The starting design is a nanobody that sits against the MoaD family protein of Coprothermobacter proteolyticus, using all three CDR loops and part of its framework. Every structure and binding change described here comes from computation, not experiment.

Target: MKLEVEFFATLRLKLPKPTYEVDMPEGSTVKDLMRELDRITGQPVSEELFRGDEVIPGTVLLLNGKNILHLNGIHTPLEPGKVAVFPPVAGG

Starting nanobody: QVQLQESGGGLVQAGGSLRLSCVASGRISSSNLWVWFRQAPGKERKFVAAILYGDTLYAESVKGRFTISRDNAKNTVHLQMNSLKPEDTAVYYCHSDDTFTIPEYWGKGTQVTVSS

Here is the predicted structure of the unmutated complex.
Amino acid sequence: MKLEVEFFATLRLKLPKPTYEVDMPEGSTVKDLMRELDRITGQPVSEELFRGDEVIPGTVLLLNGKNILHLNGIHTPLEPGKVAVFPPVAGG
Amino acid sequence: QVQLQESGGGLVQAGGSLRLSCVASGRISSSNLWVWFRQAPGKERKFVAAILYGDTLYAESVKGRFTISRDNAKNTVHLQMNSLKPEDTAVYYCHSDDTFTIPEYWGKGTQVTVSS
Repeated sequence: MKLEVEFFATLRLKLPKPTYEVDMPEGSTVKDLMRELDRITGQPVSEELFRGDEVIPGTVLLLNGKNILHLNGIHTPLEPGKVAVFPPVAGG
Repeated sequence: QVQLQESGGGLVQAGGSLRLSCVASGRISSSNLWVWFRQAPGKERKFVAAILYGDTLYAESVKGRFTISRDNAKNTVHLQMNSLKPEDTAVYYCHSDDTFTIPEYWGKGTQVTVSS
């Protein structure tokens, strides 16, 4: 399945591209996507967003406009479409 | 309690423009994600555009034609739709989501019909 992943805020500054096209197997979850994004970017993107399997407070990850906090978090099944990734605002 | 009310739908010729509005009642001030979805007859509800703080995101099919914006003073989100095509015909739904705690909310939808 095809996903377009767009990174915002500090991730947009750290990564070589703001947007990535990613092809994921059917049945993949957000967790699987995080592993693939770490691989293709060469950066620990997942560690900016999650602590273990829990969303770091302030992280916003949208799957086709829906915040995964209201779905199944990191275990949310992927769908074809757009993923928007907003890391938490550094507060201290 | 948050209630959402969409307005601005209607019938328009292809190539025309419409401006949708979504007004929230209650207290949603600064942390909300606002999303427009649309649902064509017999289809699943699909993402159109989102705004979180000052950042915007668009479905590829509307990029460059639609603009999402928000007026926090009036608790209102707008969707400016330009260069409309018959395939934009759908019921457009406003969606608001507190990124921390408050449950998601949906409007009742507003019909947009684009004739050829």

Numbering runs sequentially along each chain, without an antibody scheme. The binder's L33 and L52 cover a hydrophobic patch on the target's strands, formed by V60, L62 and F86. Framework residues F37 and F47 rest against the target's N64–K66 loop, while CDR3 reaches target G58, V60 and H70. Each round is compared with the reference, the best design so far.

## Round 1: Y58F

Binder Y58 only grazes target K82. Does its hydroxyl matter?

Prediction: Binding is essentially unchanged, and the start remains the reference. F58 makes the same faint contact, suggesting the hydroxyl adds little.

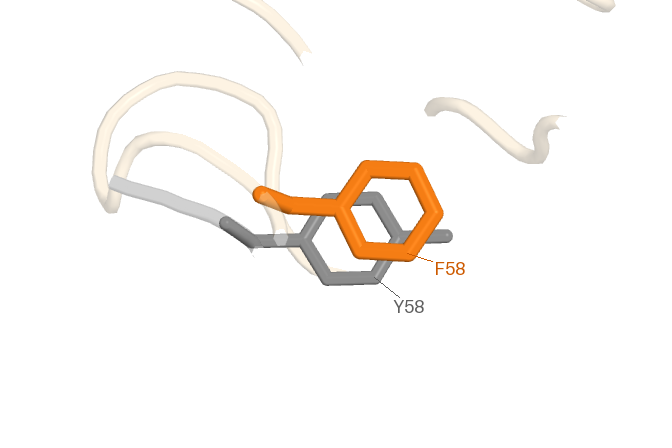
Y58F, with the old side chain gray and the new one orange; target residues, blue in other close-ups, are too distant to draw. Here and below, any dashes link polar atoms that lie close in one sampled model; the discussion ignores those that don't recur across predictions.

## Round 2: L33F+Y58F+T99I

Binder L33 meets target L62, Y58 brushes K82, and T99 touches V60. What do these replacements do together?

Prediction: The variant is a far poorer predicted binder. It cannot be placed reliably on the target, so contacts cannot identify the cause.

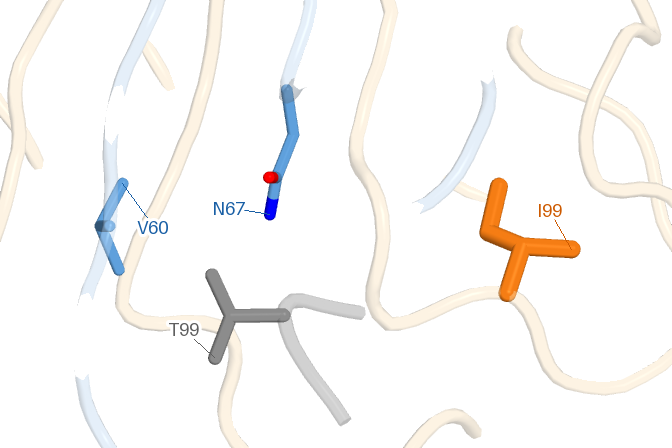
T99I with target V60 and N67, overlaid on the reference pose.

## Round 3: L52I

Binder L52 lies against target V60 and F86. How does its isomer compare?

Prediction: Isoleucine is predicted to impair binding. The pose becomes uncertain; perhaps branching nearer the backbone fits this patch less well.

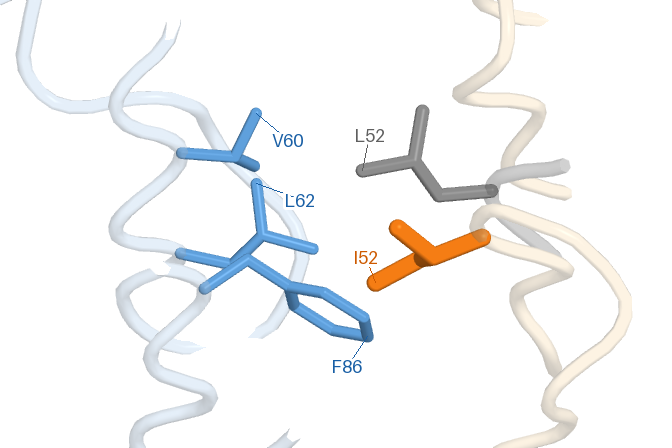
L52I with target V60, L62 and F86.

## Round 4: V35P+L52D

Binder V35 skims target G65, and L52 covers V60 and F86. What about proline and aspartate?

Prediction: The pair is predicted to impair binding severely, leaving no dependable pose. Charge on a hydrophobic patch and proline's backbone constraints could each contribute.

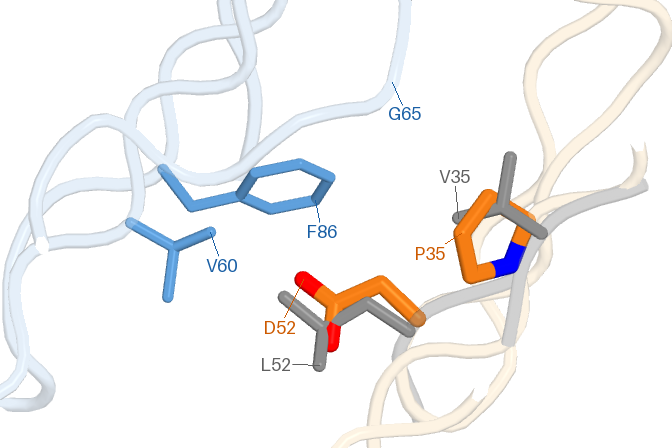
V35P+L52D with target V60, G65 and F86, overlaid on the reference pose.

## Round 5: D97E+I102L

In CDR3, D97 hydrogen-bonds to target H70, which I102 just reaches. What follows from a longer acid and a differently branched hydrophobe?

Prediction: This is a much better predicted binder and becomes the reference. E97 hydrogen-bonds to both target N67 and H70, while L102 settles against helical target L69. Extra reach and closer hydrophobic contact may both help, though neither replacement is tested alone.

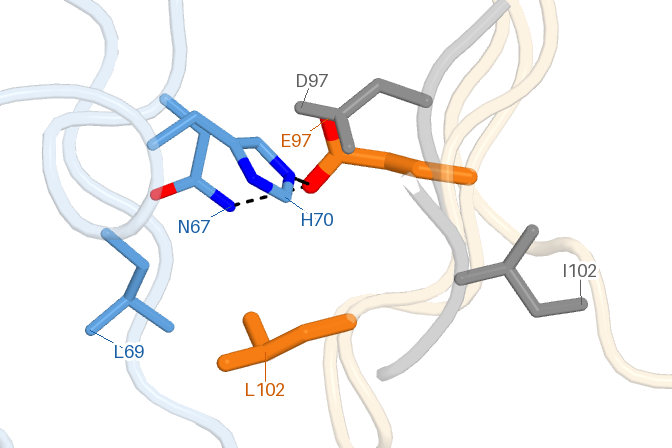
D97E+I102L with target N67, L69 and H70.

## Round 6: Y58V+L102N+E104M

Binder Y58 grazes target K82, while L102 and E104 meet L69 and H70, respectively. How does this trio fare?

Prediction: It is predicted to impair binding. All three positions keep their partners, so the contacts explain little. Polar asparagine may suit target L69 less well than leucine does.

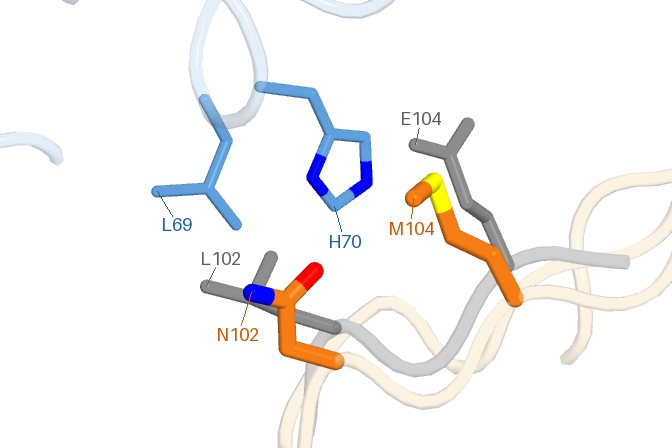
L102N+E104M with target L69 and H70.

## Round 7: V35M

Binder V35 hardly reaches target G65. What does a longer side chain do?

Prediction: Methionine makes a poorer predicted binder. It only brushes target L62 and G65, while binder L33 loses target L62 and binder F37 loses target K66. The bulk may shift the interface, outweighing a new backbone hydrogen bond between binder T99 and target G58.

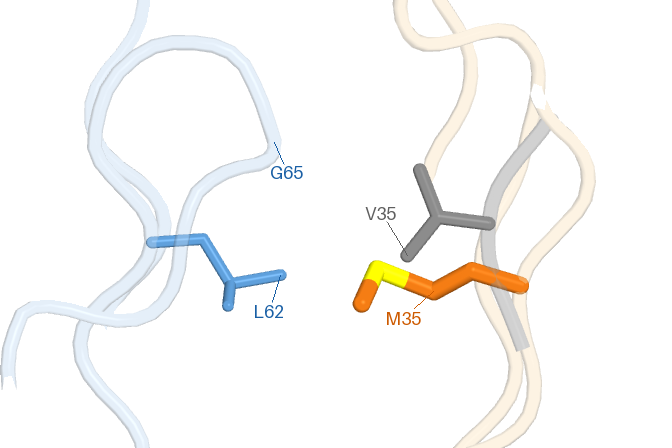
V35M with target L62 and G65.

## Round 8: L33I

Binder L33 rests on target L62. Does moving its branch point matter?

Prediction: The replacement is predicted to impair binding. I33 merely skims target V60, L62 and F86, suggesting a looser fit. Binder L57 gains contacts, but binder D55 loses target F86.

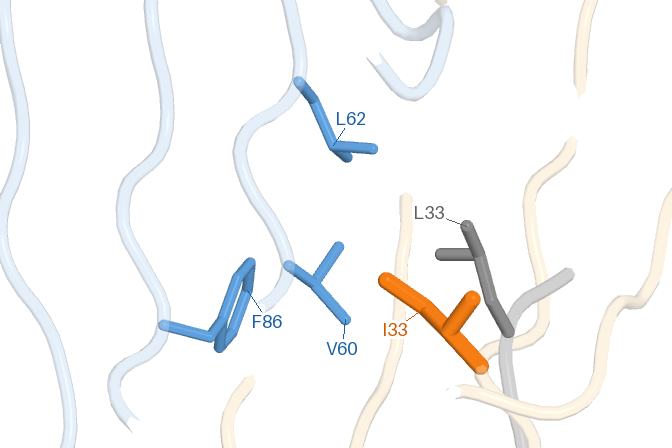
L33I with target V60, L62 and F86.

## Round 9: L52I+E97P+E104S

Binder L52 contacts target V60 and F86, E97 hydrogen-bonds to N67 and H70, and E104 leans on H70. What if all three change?

Prediction: The result is a far poorer predicted binder, with no trustworthy pose. L52I is already unfavorable alone, and proline cannot reproduce glutamate's side-chain hydrogen bonds, which may add to the cost.

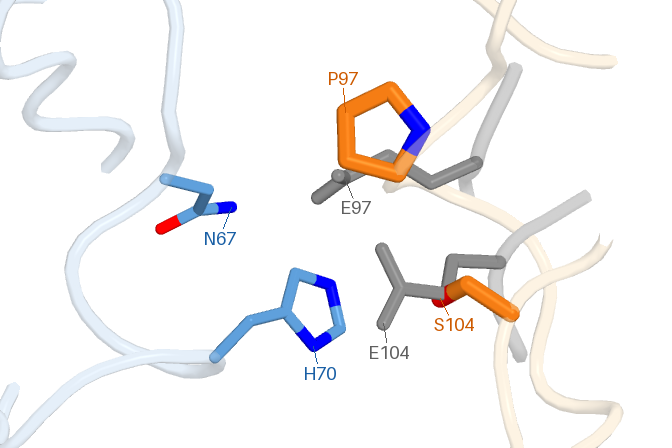
E97P+E104S with target N67 and H70, overlaid on the reference pose.

## Round 10: Y53L+T99P+P103V

Binder T99 touches target V60, while binder Y53 and P103 have no consistent partner. What does this combination bring?

Prediction: It is predicted to improve binding and is carried forward. P99 spans target G58, V60 and V89, and binder L53 and F100 also reach V89; V103 stays unengaged. Nonpolar cover around target V89 plausibly explains the gain, though no single replacement can claim it.

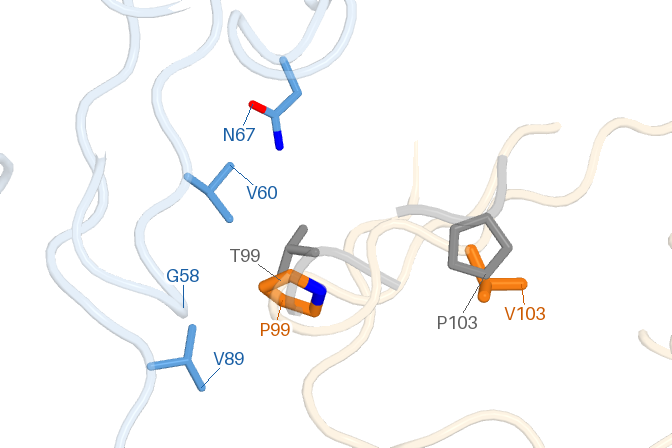
T99P+P103V with target G58, V60, N67 and V89.

## Round 11: L57A

Binder L57 now contacts target F8 and K82. What happens when it shrinks?

Prediction: Alanine gives a better predicted binder, the new reference. A57 retains target F8, and binder D55 gains a hydrogen bond to target A9's backbone. Binder L33 and F47 add target V60 and K82, respectively. Less bulk may let the surfaces settle closer.

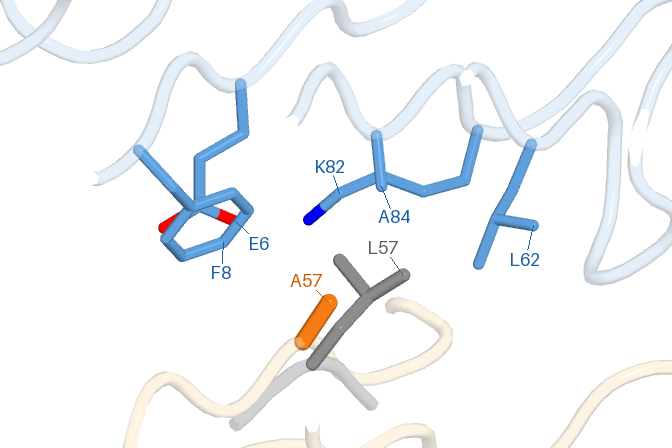
L57A with target E6, F8, L62, K82 and A84.

## Round 12: L33W

Binder L33 now spans target V60 and L62. How does tryptophan compare?

Prediction: It is predicted to impair binding sharply. W33 keeps both partners and adds target N67, but binder F37, F47 and L52 lose target K66, K82 and V89, respectively. The large ring may prop the surfaces apart.

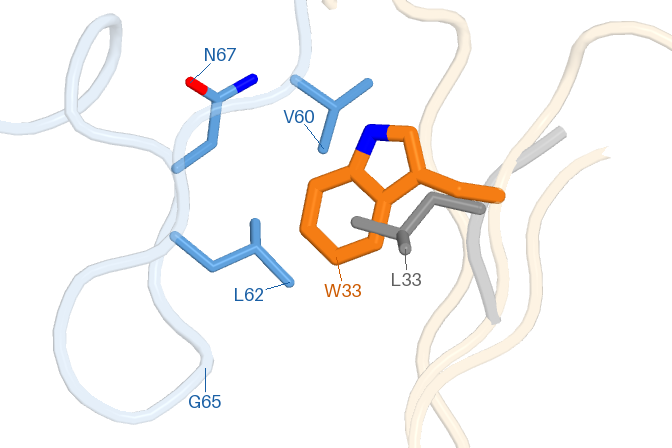
L33W with target V60, L62, G65 and N67.

## Round 13: D55S+F100E

Binder D55 touches target F8 and F86 and hydrogen-bonds to A9, while F100 covers target P57, G58, V89 and G91. What do serine and glutamate change?

Prediction: Together they make a poorer predicted binder. S55 keeps the aromatic contacts but loses the hydrogen bond, E100 finds no lasting partner, and binder L52 and L53 let go of target V89. Either replacement could be responsible.

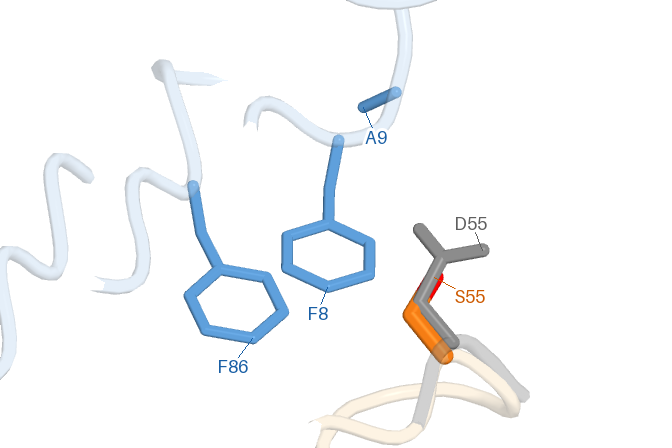
D55S with target F8, A9 and F86.

## Round 14: T56P

Binder T56 lightly touches target F8. Does a more rigid residue make a difference?

Prediction: Binding stays about level, and the reference stands. P56 keeps the light contact. Binder D55 loses its hydrogen bond to target A9, suggesting that bond is not essential.

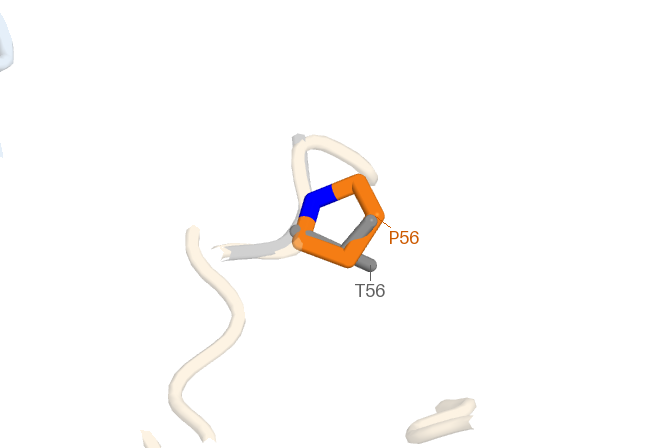
T56P, with no target residue near enough to draw.

## Round 15: Y58I

Binder Y58 now makes a backbone hydrogen bond to target K82. Does its ring matter?

Prediction: Binding is comparable, and the replacement is not kept. The bond survives, presumably because it needs no particular side chain, although binder F47 loses target K82.

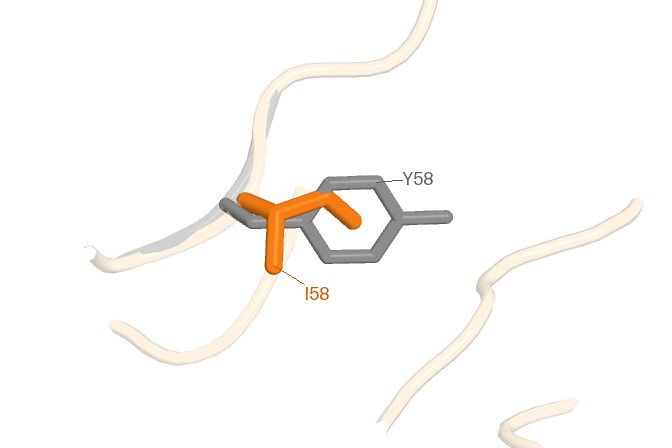
Y58I, with no target residue in drawing range.

## Round 16: V35N

Binder V35 still just skims target G65. How does a polar side chain fare?

Prediction: Asparagine yields a much poorer predicted binder. It grazes target L62 and G65, while binder F37 and F47 lose target K66 and K82, respectively. An amide may be costly to bury here without hydrogen-bond partners.

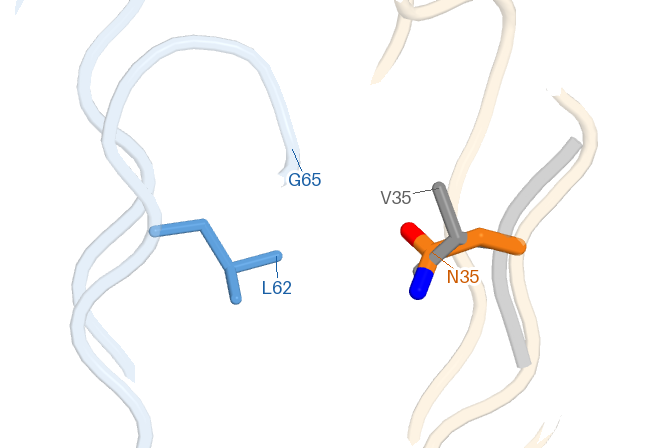
V35N with target L62 and G65.

## Round 17: Y58W

Binder Y58 holds target K82 through a backbone hydrogen bond. What about a larger ring?

Prediction: Binding is little changed, so tyrosine stays. W58 keeps the bond, again suggesting a tolerant position.

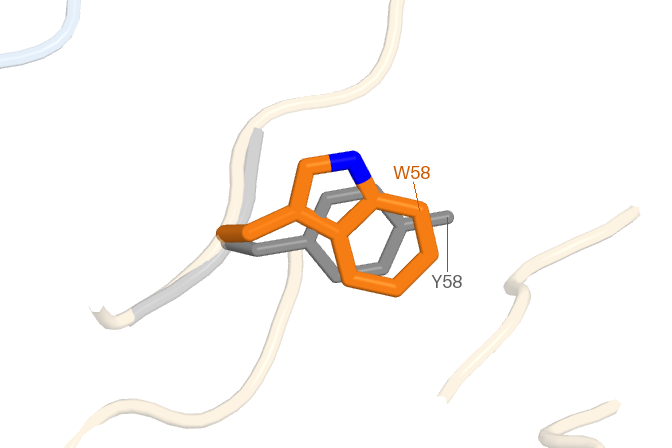
Y58W, with no target residue close enough to show.

## What this target wants

The best design comes from round 11 and carries Y53L+L57A+D97E+T99P+I102L+P103V. It is a far better predicted binder than the start, with a confidently modelled interface.

Final nanobody: QVQLQESGGGLVQAGGSLRLSCVASGRISSSNLWVWFRQAPGKERKFVAAILLGDTAYAESVKGRFTISRDNAKNTVHLQMNSLKPEDTAVYYCHSEDPFTLVEYWGKGTQVTVSS

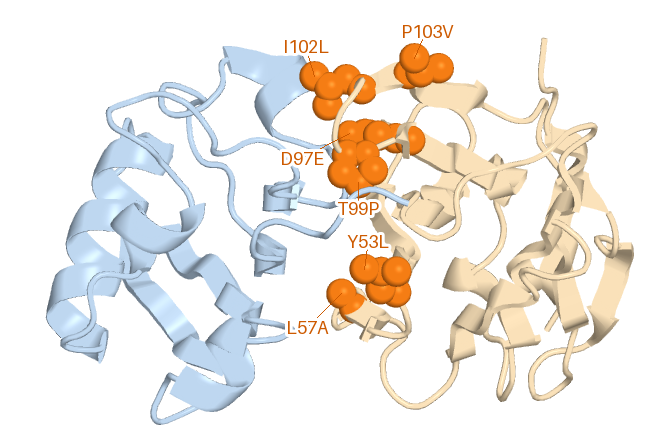
The final complex, target pale blue and binder pale orange, with side chains that differ from the start as orange spheres.

The predictions favor medium-sized hydrophobic side chains over the target's V60, L62 and F86: leucines at binder positions 33 and 52, with valine at 35 and framework F37 and F47 alongside. Around target V89, they favor the binder's nonpolar group of L53, P99 and F100. At target N67, L69 and H70, they favor a hydrogen-bonding glutamate at binder 97 paired with leucine at 102. Beside target F8, small alanine beats leucine at binder 57, while 56 tolerates proline and 58 accepts several large hydrophobic residues.

The predictions argue against isoleucine at binder 33 or 52, tryptophan at 33, and longer or polar side chains at 35. Acids at 52 or 100, proline at 97 and asparagine at 102 are also suspect, though each appears only in combination with other replacements.